The target is a gamma-glutamylcyclotransferase family protein from Flavobacteriaceae.

Target sequence: MLMLDYLFVYGTLLKNFDSYMSKFLEKNAEFVSEGYFYGKLYEVSWYPGAVLSTNETEKVYGHIFKIKNEAKTFKILDDYEGIVETAEHPNEYTRVLIDAFLSNNTTIKSWVYVYNFKTTNLKRILSGNYLKQ

Starting minibinder sequence: MFKSFFDEFGVSEKKAEDLLKYLAENGPKQAIKIFLRRLVRAFELSDEQQKEILELIKKVFGEKTAEEAKKELEKLVKKKRKIIKELEKEEQ

The two are predicted to dock like this:
Amino acid sequence: MLMLDYLFVYGTLLKNFDSYMSKFLEKNAEFVSEGYFYGKLYEVSWYPGAVLSTNETEKVYGHIFKIKNEAKTFKILDDYEGIVETAEHPNEYTRVLIDAFLSNNTTIKSWVYVYNFKTTNLKRILSGNYLKQ
Amino acid sequence: MFKSFFDEFGVSEKKAEDLLKYLAENGPKQAIKIFLRRLVRAFELSDEQQKEILELIKKVFGEKTAEEAKKELEKLVKKKRKIIKELEKEEQ
Repeated sequence: MLMLDYLFVYGTLLKNFDSYMSKFLEKNAEFVSEGYFYGKLYEVSWYPGAVLSTNETEKVYGHIFKIKNEAKTFKILDDYEGIVETAEHPNEYTRVLIDAFLSNNTTIKSWVYVYNFKTTNLKRILSGNYLKQ
Repeated sequence: MFKSFFDEFGVSEKKAEDLLKYLAENGPKQAIKIFLRRLVRAFELSDEQQKEILELIKKVFGEKTAEEAKKELEKLVKKKRKIIKELEKEEQ
């Protein structure tokens, strides 16, 4: 069994949140640190999407959580993010592993939901920080 | 513009319509599912606001698609209420 249970959150769970998802995360996760990963942040609409980047000047900022009961919790989060089996259409987000850089300058492996649709016509959030636009 | 919806949540009809069109590039059925999921997640939707959302879908995709979207919306709202109810049980 994979013991990797960190989740990087950069989007609406903290800004346009519903209190039930905040309570769900509070009960099923522990806040670890602020941090970033190498990526680009886009405004999809009232919610953002991030893509990975190999350019170390491109950063997406957010919060890292340690997930409890990770198999159950990620199943609920994946469903909530709309990651379902579909033979005809790709999902809007995929969950991938990235290197998360914590505020204390350490690095951990973390899951993150990255955007899977075309971003060429989306507005770039140049700060990389959805919470502080 | 969703007059009631916009006044409460700051999401204009244009912004919502633009999102639907963008998502529809990946298929209209998927677009509607994603759109409805994002609204239900982000907002506590009144019955009036749900009707406004369905009228937008009708405007963009037509009456038959709006009826299918209504069923999907009801399912998503019920699913959200179930999750909230389970969370409240854990607090007791």

All structures and effects on binding described here are computed from predicted models of the interface, and none is measured.

## Design 1

The starting binder receives isoleucine in place of Leu19 (helix 2), and lysine in place of Leu39 and glutamine in place of Arg41 (helix 3). Leu19 lies against target Ser45, Trp46 and Tyr47, and Leu39 against Trp46. Arg41 packs and hydrogen-bonds with target Tyr80 and forms a salt bridge with Glu81.

Predicted binding is reduced, so the starting binder remains the current lead. Ile19 reaches only target Ser45, and Gln41 touches Tyr20 and Tyr80 without the salt bridge. Lys39 still meets target Trp46, but a charge there and poorer coverage by Ile19 may both weaken the aromatic packing.

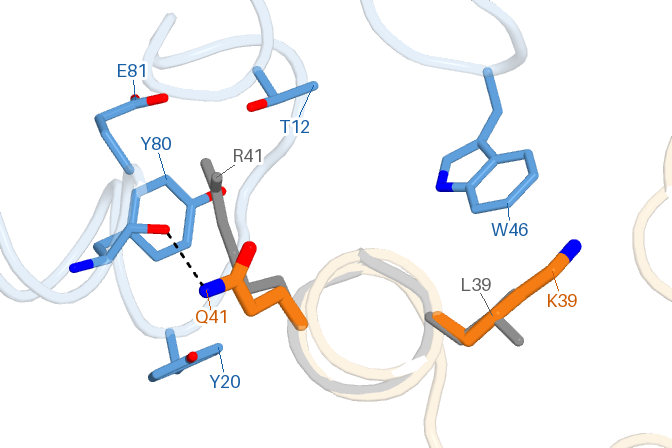
Gln41 and Lys39 near target Trp46, Tyr80 and Glu81, with old side chains gray, new ones orange and target residues blue. Throughout, dashed lines are the polar contacts of just the one model drawn; the description keeps to bonds found in a majority of the models.

## Design 2

This design has glutamate in place of Tyr22 (helix 2), lysine in place of Leu39, phenylalanine in place of Arg41 and tyrosine in place of Lys79 (helix 5). Tyr22 contacts target Tyr115, Leu122 and the Lys118 backbone. Leu39 touches target Trp46, while Arg41 and Lys79 pair with target Glu81 and Asp79, respectively.

Predicted binding is greatly reduced, and the binder cannot be placed reliably. Removing an interface ring and both salt bridges together is a plausible cause.

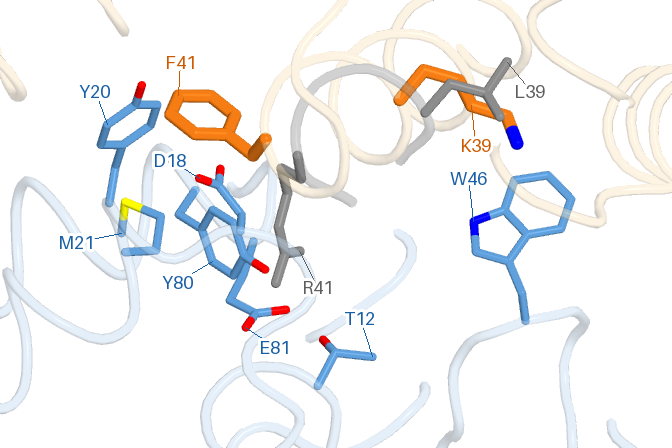
Phe41 and Lys39 with target Trp46, Tyr80 and Glu81.

## Design 3

The replacements are isoleucine in place of Val11, methionine in place of Lys15 and aspartate in place of Arg41. Val11, in a loop, rests on target Trp46, and Lys15, in helix 2, grazes Ser45 and Trp46. Arg41 engages target Tyr80 and Glu81.

Predicted binding is essentially unchanged, and the current lead stays. Ile11 and Met15 behave like their predecessors. Asp41 packs against target Tyr20 and Tyr80 and hydrogen-bonds to Tyr20, which may offset the lost salt bridge.

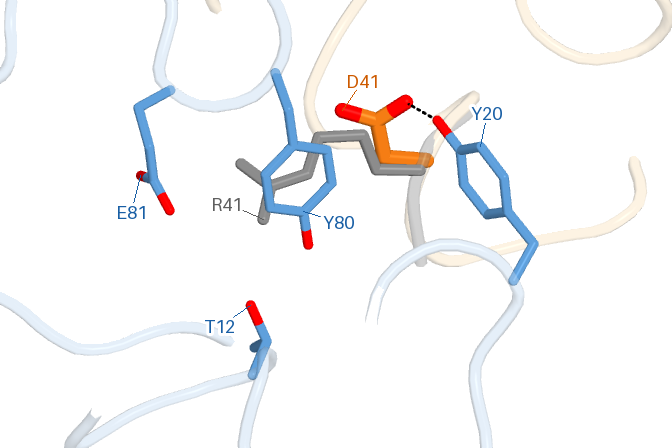
Aspartate in place of Arg41, with target Tyr20, Tyr80 and Glu81.

## Design 4

Helix 2 takes arginine in place of Lys15 and aspartate in place of Asn26, accompanied by tyrosine in place of both Leu39 and the loop residue Phe43. Lys15 only brushes the target, Asn26 lies on target Phe117, and Leu39 and Phe43 both meet target Trp46.

The result is sharply reduced predicted binding, with no dependable model of the complex. Crowding at target Trp46 or a charge against Phe117 could be responsible.

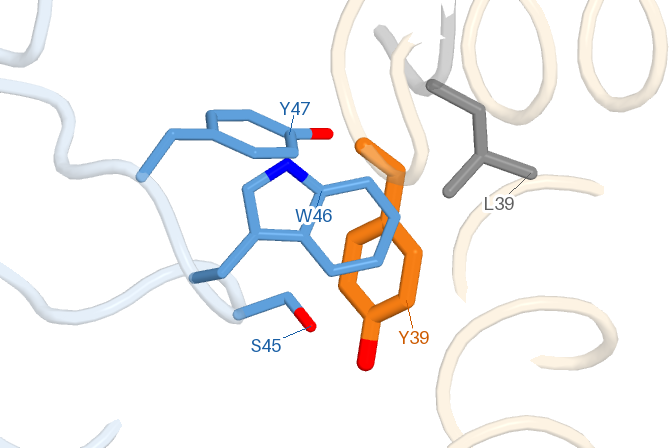
Tyr39, overlaid on the earlier design's pose, with target Ser45, Trp46 and Tyr47.

## Design 5

Here the binder has glutamate in place of Lys15, asparagine in place of Arg41 and phenylalanine in place of Ile83 (helix 5). Lys15 makes little contact, Arg41 engages target Tyr80 and Glu81, and Ile83 touches only target Tyr20.

Predicted binding is improved, and this design becomes the current lead. Phe83 spans target Tyr20, Met21, Phe24 and Ile76, a hydrophobic patch that probably suits the larger ring. Glu15 hydrogen-bonds to target Ser45, and Asn41 to Tyr20 and the Tyr80 backbone. Binder Arg37 gains bonds to target Glu92 and the Glu81 backbone, while binder Glu25 loses its salt bridge to target Lys118. The gain cannot be assigned to one replacement.

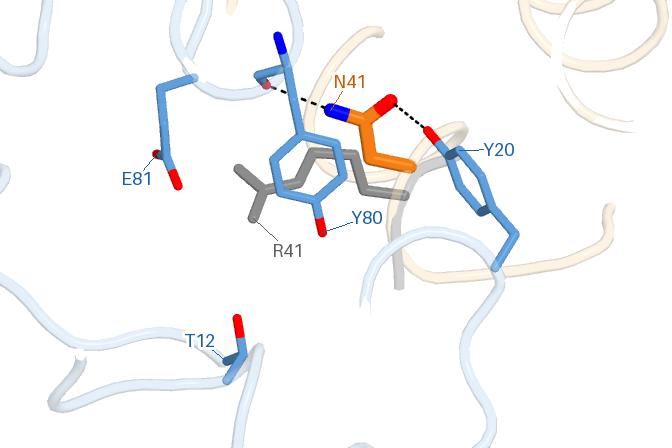
Asparagine in place of Arg41, with target Tyr20, Tyr80 and Glu81.

## Design 6

The current lead receives isoleucine in place of Phe35 (helix 3) and tyrosine in place of both Ile84 and Glu90 (helix 5). Ile84 rests on target Tyr20. Phe35 is at the fringe of target Trp46, and Glu90 at the fringe of Lys27 and Lys72.

Predicted binding is much reduced. Each new side chain keeps the same neighbors, so the contacts do not explain the drop.

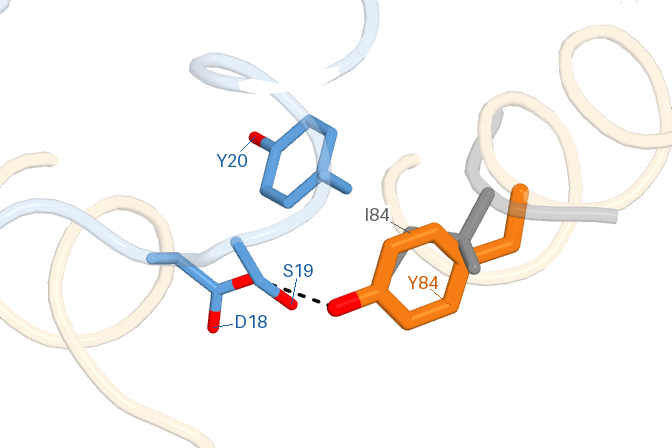
Tyrosine in place of Ile84, with target Asp18, Ser19 and Tyr20.

## Design 7

This design carries tyrosine in place of Phe43, with arginine in place of Lys79 and glutamate in place of Leu87 in helix 5. The original residues contact target Trp46, Asp79 and Phe24, respectively.

Predicted binding is about the same, and the replacements are not kept. Tyr43 and Glu87 preserve the packing, whereas Arg79 gives up the salt bridge. Binder Arg37 shifts its bonding from target Glu81 and Glu92 to the Asp79 backbone. Tyr43 appears tolerable, making it an unlikely sole cause of the loss in design 4.

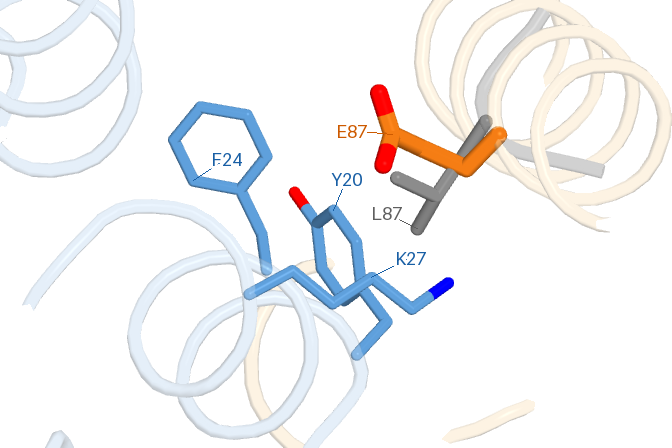
Glutamate in place of Leu87, with target Tyr20, Phe24 and Lys27.

## Design 8

Helix 1 has aspartate in place of Ser4 and isoleucine in place of Phe5, neither of which consistently touches the target. The design also has valine in place of Ile84, a neighbor of target Tyr20.

Again predicted binding is effectively unchanged, leaving design 5 as the current lead. The helix 1 positions stay out of the interface, and Val84 still reaches target Tyr20, suggesting that a smaller branched side chain suffices.

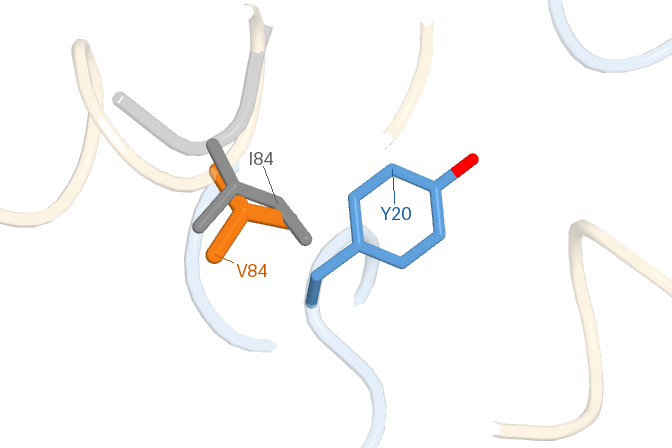
Valine in place of Ile84, with target Tyr20.

## Design 9

The replacements are asparagine in place of Met1, threonine in place of Ile32, glutamine in place of Arg38 and tyrosine in place of Leu87. The N-terminal Met1 and Ile32 (helix 3) have no stable target contacts. Arg38 (helix 3) packs against target Trp46, Tyr47 and Tyr93 and forms salt bridges with Glu81 and Glu92. Leu87 touches target Phe24.

With these together, predicted binding is improved, making this the current lead. Gln38 keeps the packing on target Trp46 and Tyr47, hydrogen-bonds to Glu92, and bonds to Trp46 through its own backbone. Tyr87 covers target Phe24 and Lys27 and hydrogen-bonds to the Lys23 backbone. These gains probably outweigh the lost salt bridges and a lost hydrogen bond from binder Tyr22 to target Tyr115. Asn1 and Thr32 stay clear of the target.

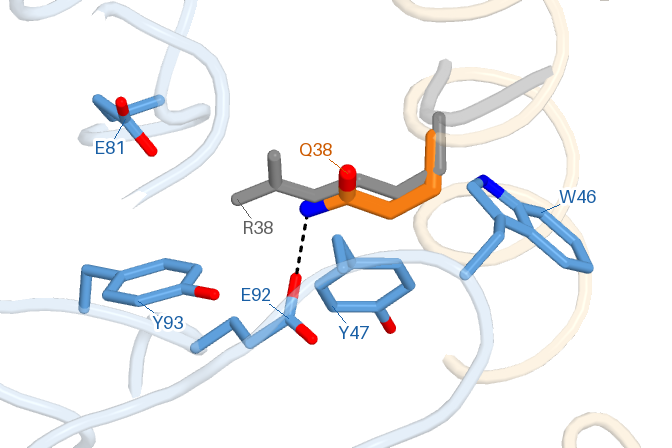
Glutamine in place of Arg38, with target Trp46, Tyr47, Glu81 and Glu92.

## Design 10

This design has alanine in place of both Leu19 and Leu39, asparagine in place of Tyr22 and threonine in place of Ile34 (helix 3). Both leucines contact target Trp46, with Leu19 also covering Ser45 and Tyr47. Tyr22 meets target Tyr115, Lys118 and Leu122, and Ile34 meets Glu92 and Phe117.

Predicted binding is reduced. Ala19 and Asn22 hardly reach the target, although Ala39 still touches target Trp46. Thr34 and binder Asn26 both lose target Phe117. The smaller side chains probably bury too little hydrophobic surface.

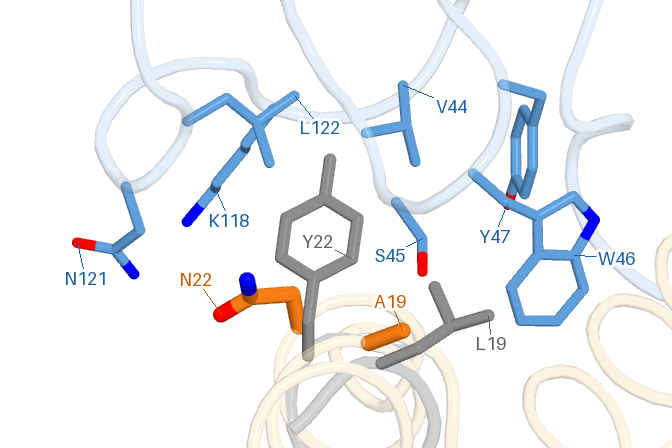
Asn22 and Ala19 with target Ser45, Trp46, Lys118 and Leu122.

## Design 11

The binder receives phenylalanine in place of Leu19, lysine in place of Leu23 (helix 2), and tryptophan in place of both Gln38 and Glu91 (helix 5). Leu19 and Gln38 share target Trp46 and Tyr47, and Gln38 also bonds to Glu92. Leu23 lies on target Phe117, and Glu91 skims Lys27.

A large reduction in predicted binding follows. Phe19 keeps its partners, Trp91 stays peripheral, and Lys23 adds bonds to target Glu92 and Tyr115. However, Trp38 loses the glutamine's hydrogen bonds, and binder Arg37 leaves target Glu81. Those losses, or the cost of burying lysine beside target Phe117, may dominate.

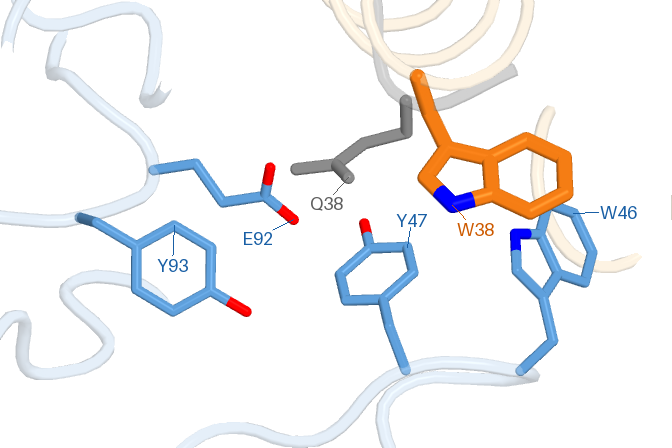
Tryptophan in place of Gln38, with target Trp46, Tyr47 and Glu92.

## Design 12

Helix 3 takes methionine in place of Gln30, leucine in place of Gln38, phenylalanine in place of Asn41 and tyrosine in place of Ala42. Gln30 touches target His89, Gln38 bonds to Trp46 and Glu92, Asn41 bonds to the Tyr80 backbone, and Ala42 grazes Trp46.

Predicted binding is strongly reduced. Met30 keeps its contact, and Tyr42 gains hydrogen bonds to target Thr12 and packing against Tyr80. Leu38 retains only target Tyr47, Phe41 only packs on Tyr80, and binder Phe83 loses target Phe24. The new contacts apparently cannot make up for the hydrogen bonds lost at 38 and 41.

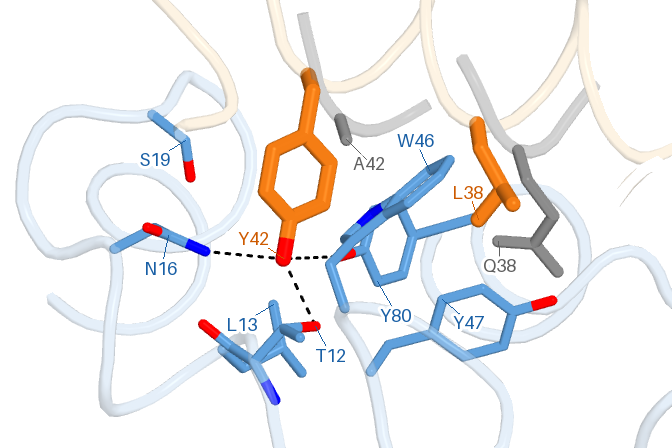
Tyr42 and Leu38 with target Thr12, Tyr47 and Tyr80, the old binder overlaid on the new pose.

## Design 13

This design has glutamate in place of Leu23, leucine in place of Gln38, and lysine in place of both Ile34 and Ile84. Leu23 and Ile34 share target Phe117, Gln38 contacts Trp46, Tyr47 and Glu92, and Ile84 rests on Tyr20.

Predicted binding is severely reduced, and no trustworthy pose emerges. Placing charges against aromatic rings while removing a polar partner of target Glu92 is likely to be costly.

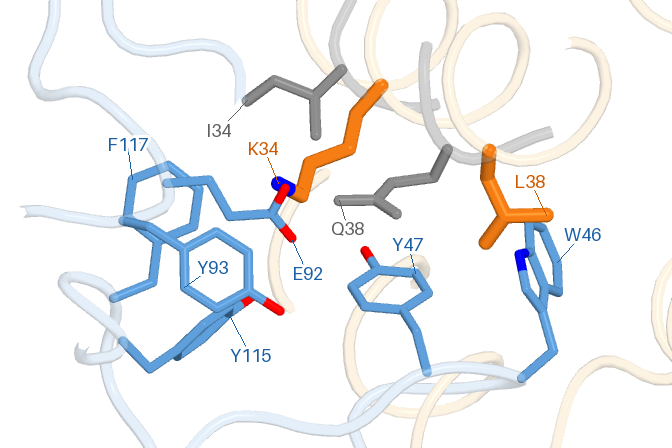
Lys34 and Leu38, overlaid on the earlier design's pose, with target Trp46, Glu92 and Phe117.

## Design 14

The replacements are leucine in place of both Phe35 and Asn41, and tyrosine in place of Lys80 (helix 5). In the current lead, these residues contact target Trp46, Tyr80 and Tyr20, respectively.

Here predicted binding is greatly reduced. The new tyrosine still meets target Tyr20, but Leu35 nearly loses Trp46, and Leu41 cannot hydrogen-bond to the target Tyr80 backbone. Either loss could matter, and design 6 also lacks Phe35.

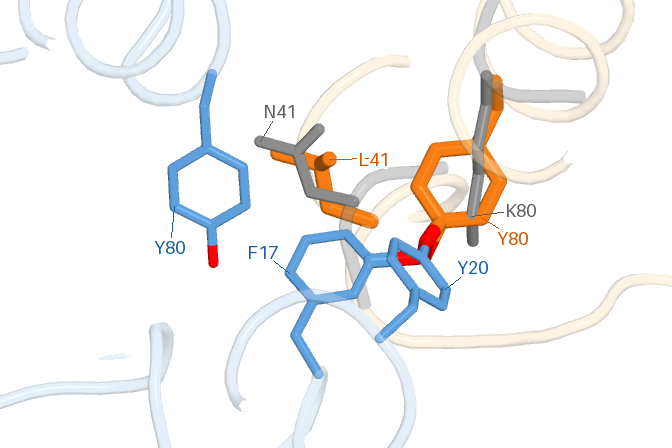
Binder Leu41 and Tyr80 with target Phe17, Tyr20 and Tyr80.

## Design 15

The binder takes arginine in place of both Leu23 and Tyr87, tyrosine in place of Arg37 (helix 3) and serine in place of Glu90. Leu23 touches target Phe117, Arg37 engages Glu81, Gly82 and Glu92, and Tyr87 contacts Lys23, Phe24 and Lys27. Glu90 has no persistent partner.

Predicted binding is sharply reduced, leaving the binder's position uncertain. Likely causes include the lost Arg37 salt bridge and the new positive charges beside target Phe117, Lys23 and Lys27.

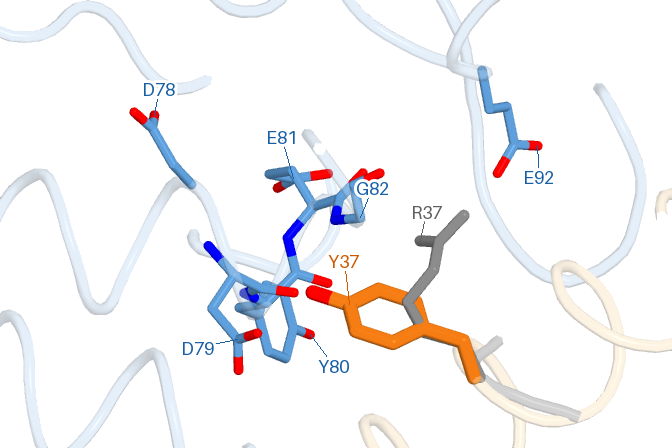
Tyr37, overlaid on the earlier design's pose, with target Glu81, Gly82 and Glu92.

## Design 16

Helix 3 has leucine in place of Ile34, tryptophan in place of Gln38 and valine in place of Asn41. Ile34 lies against target Glu92 and Phe117, Gln38 hydrogen-bonds to Trp46 and Glu92, and Asn41 to the Tyr80 backbone.

The outcome is much reduced predicted binding, without a reliable complex. As in design 12, nonpolar side chains at both 38 and 41 probably leave polar target groups unpartnered.

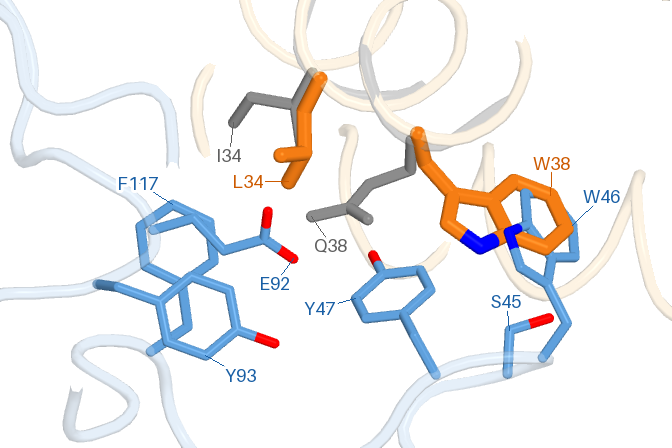
Trp38 and Leu34, overlaid on the earlier design's pose, with target Trp46, Glu92 and Phe117.

## Overall result

Design 9 is the best overall, with greatly improved predicted binding over the start and a confidently modelled interface. It carries Glu15, Asn41 and Phe83 from design 5, plus Asn1, Thr32, Gln38 and Tyr87.

Final sequence: NFKSFFDEFGVSEKEAEDLLKYLAENGPKQATKIFLRQLVNAFELSDEQQKEILELIKKVFGEKTAEEAKKELEKLVKKKRKFIKEYEKEEQ

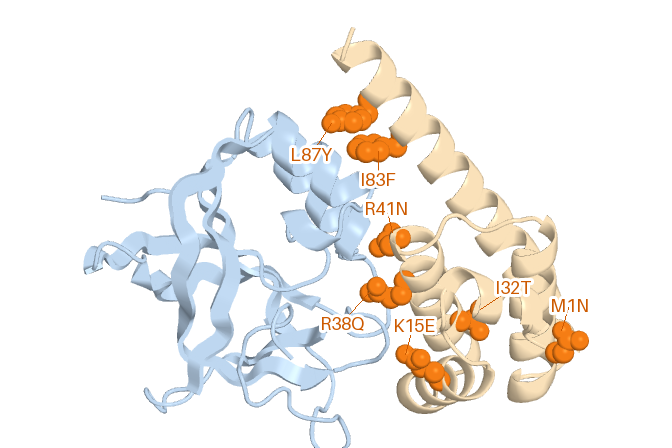
The final complex, with the target pale blue, the binder pale orange and side chains that differ from the start as orange spheres.

## What the predictions favor

Because replacements always come in groups, preferences at single positions are inferences. The predictions favor hydrophobic cover of the target's aromatic residues. Binder Val11, Leu19, Phe35, Leu39 and Phe43 surround target Trp46. Binder Leu23 and Ile34 cover target Phe117, and binder Tyr22 lies against target Tyr115 and Leu122. In helix 5, aromatic rings at 83 and 87 suit the patch around target Tyr20 and Phe24, with isoleucine or valine at 84.

Helix 3 also needs polar side chains in these models: Arg37 and Gln38 toward target Glu92, and a short one, preferably asparagine, at 41 beside target Tyr80. The predictions argue against nonpolar residues at 38 or 41, charges at 23, and replacing Leu19, Tyr22, Ile34, Phe35 or Leu39, since every design that does so has reduced predicted binding.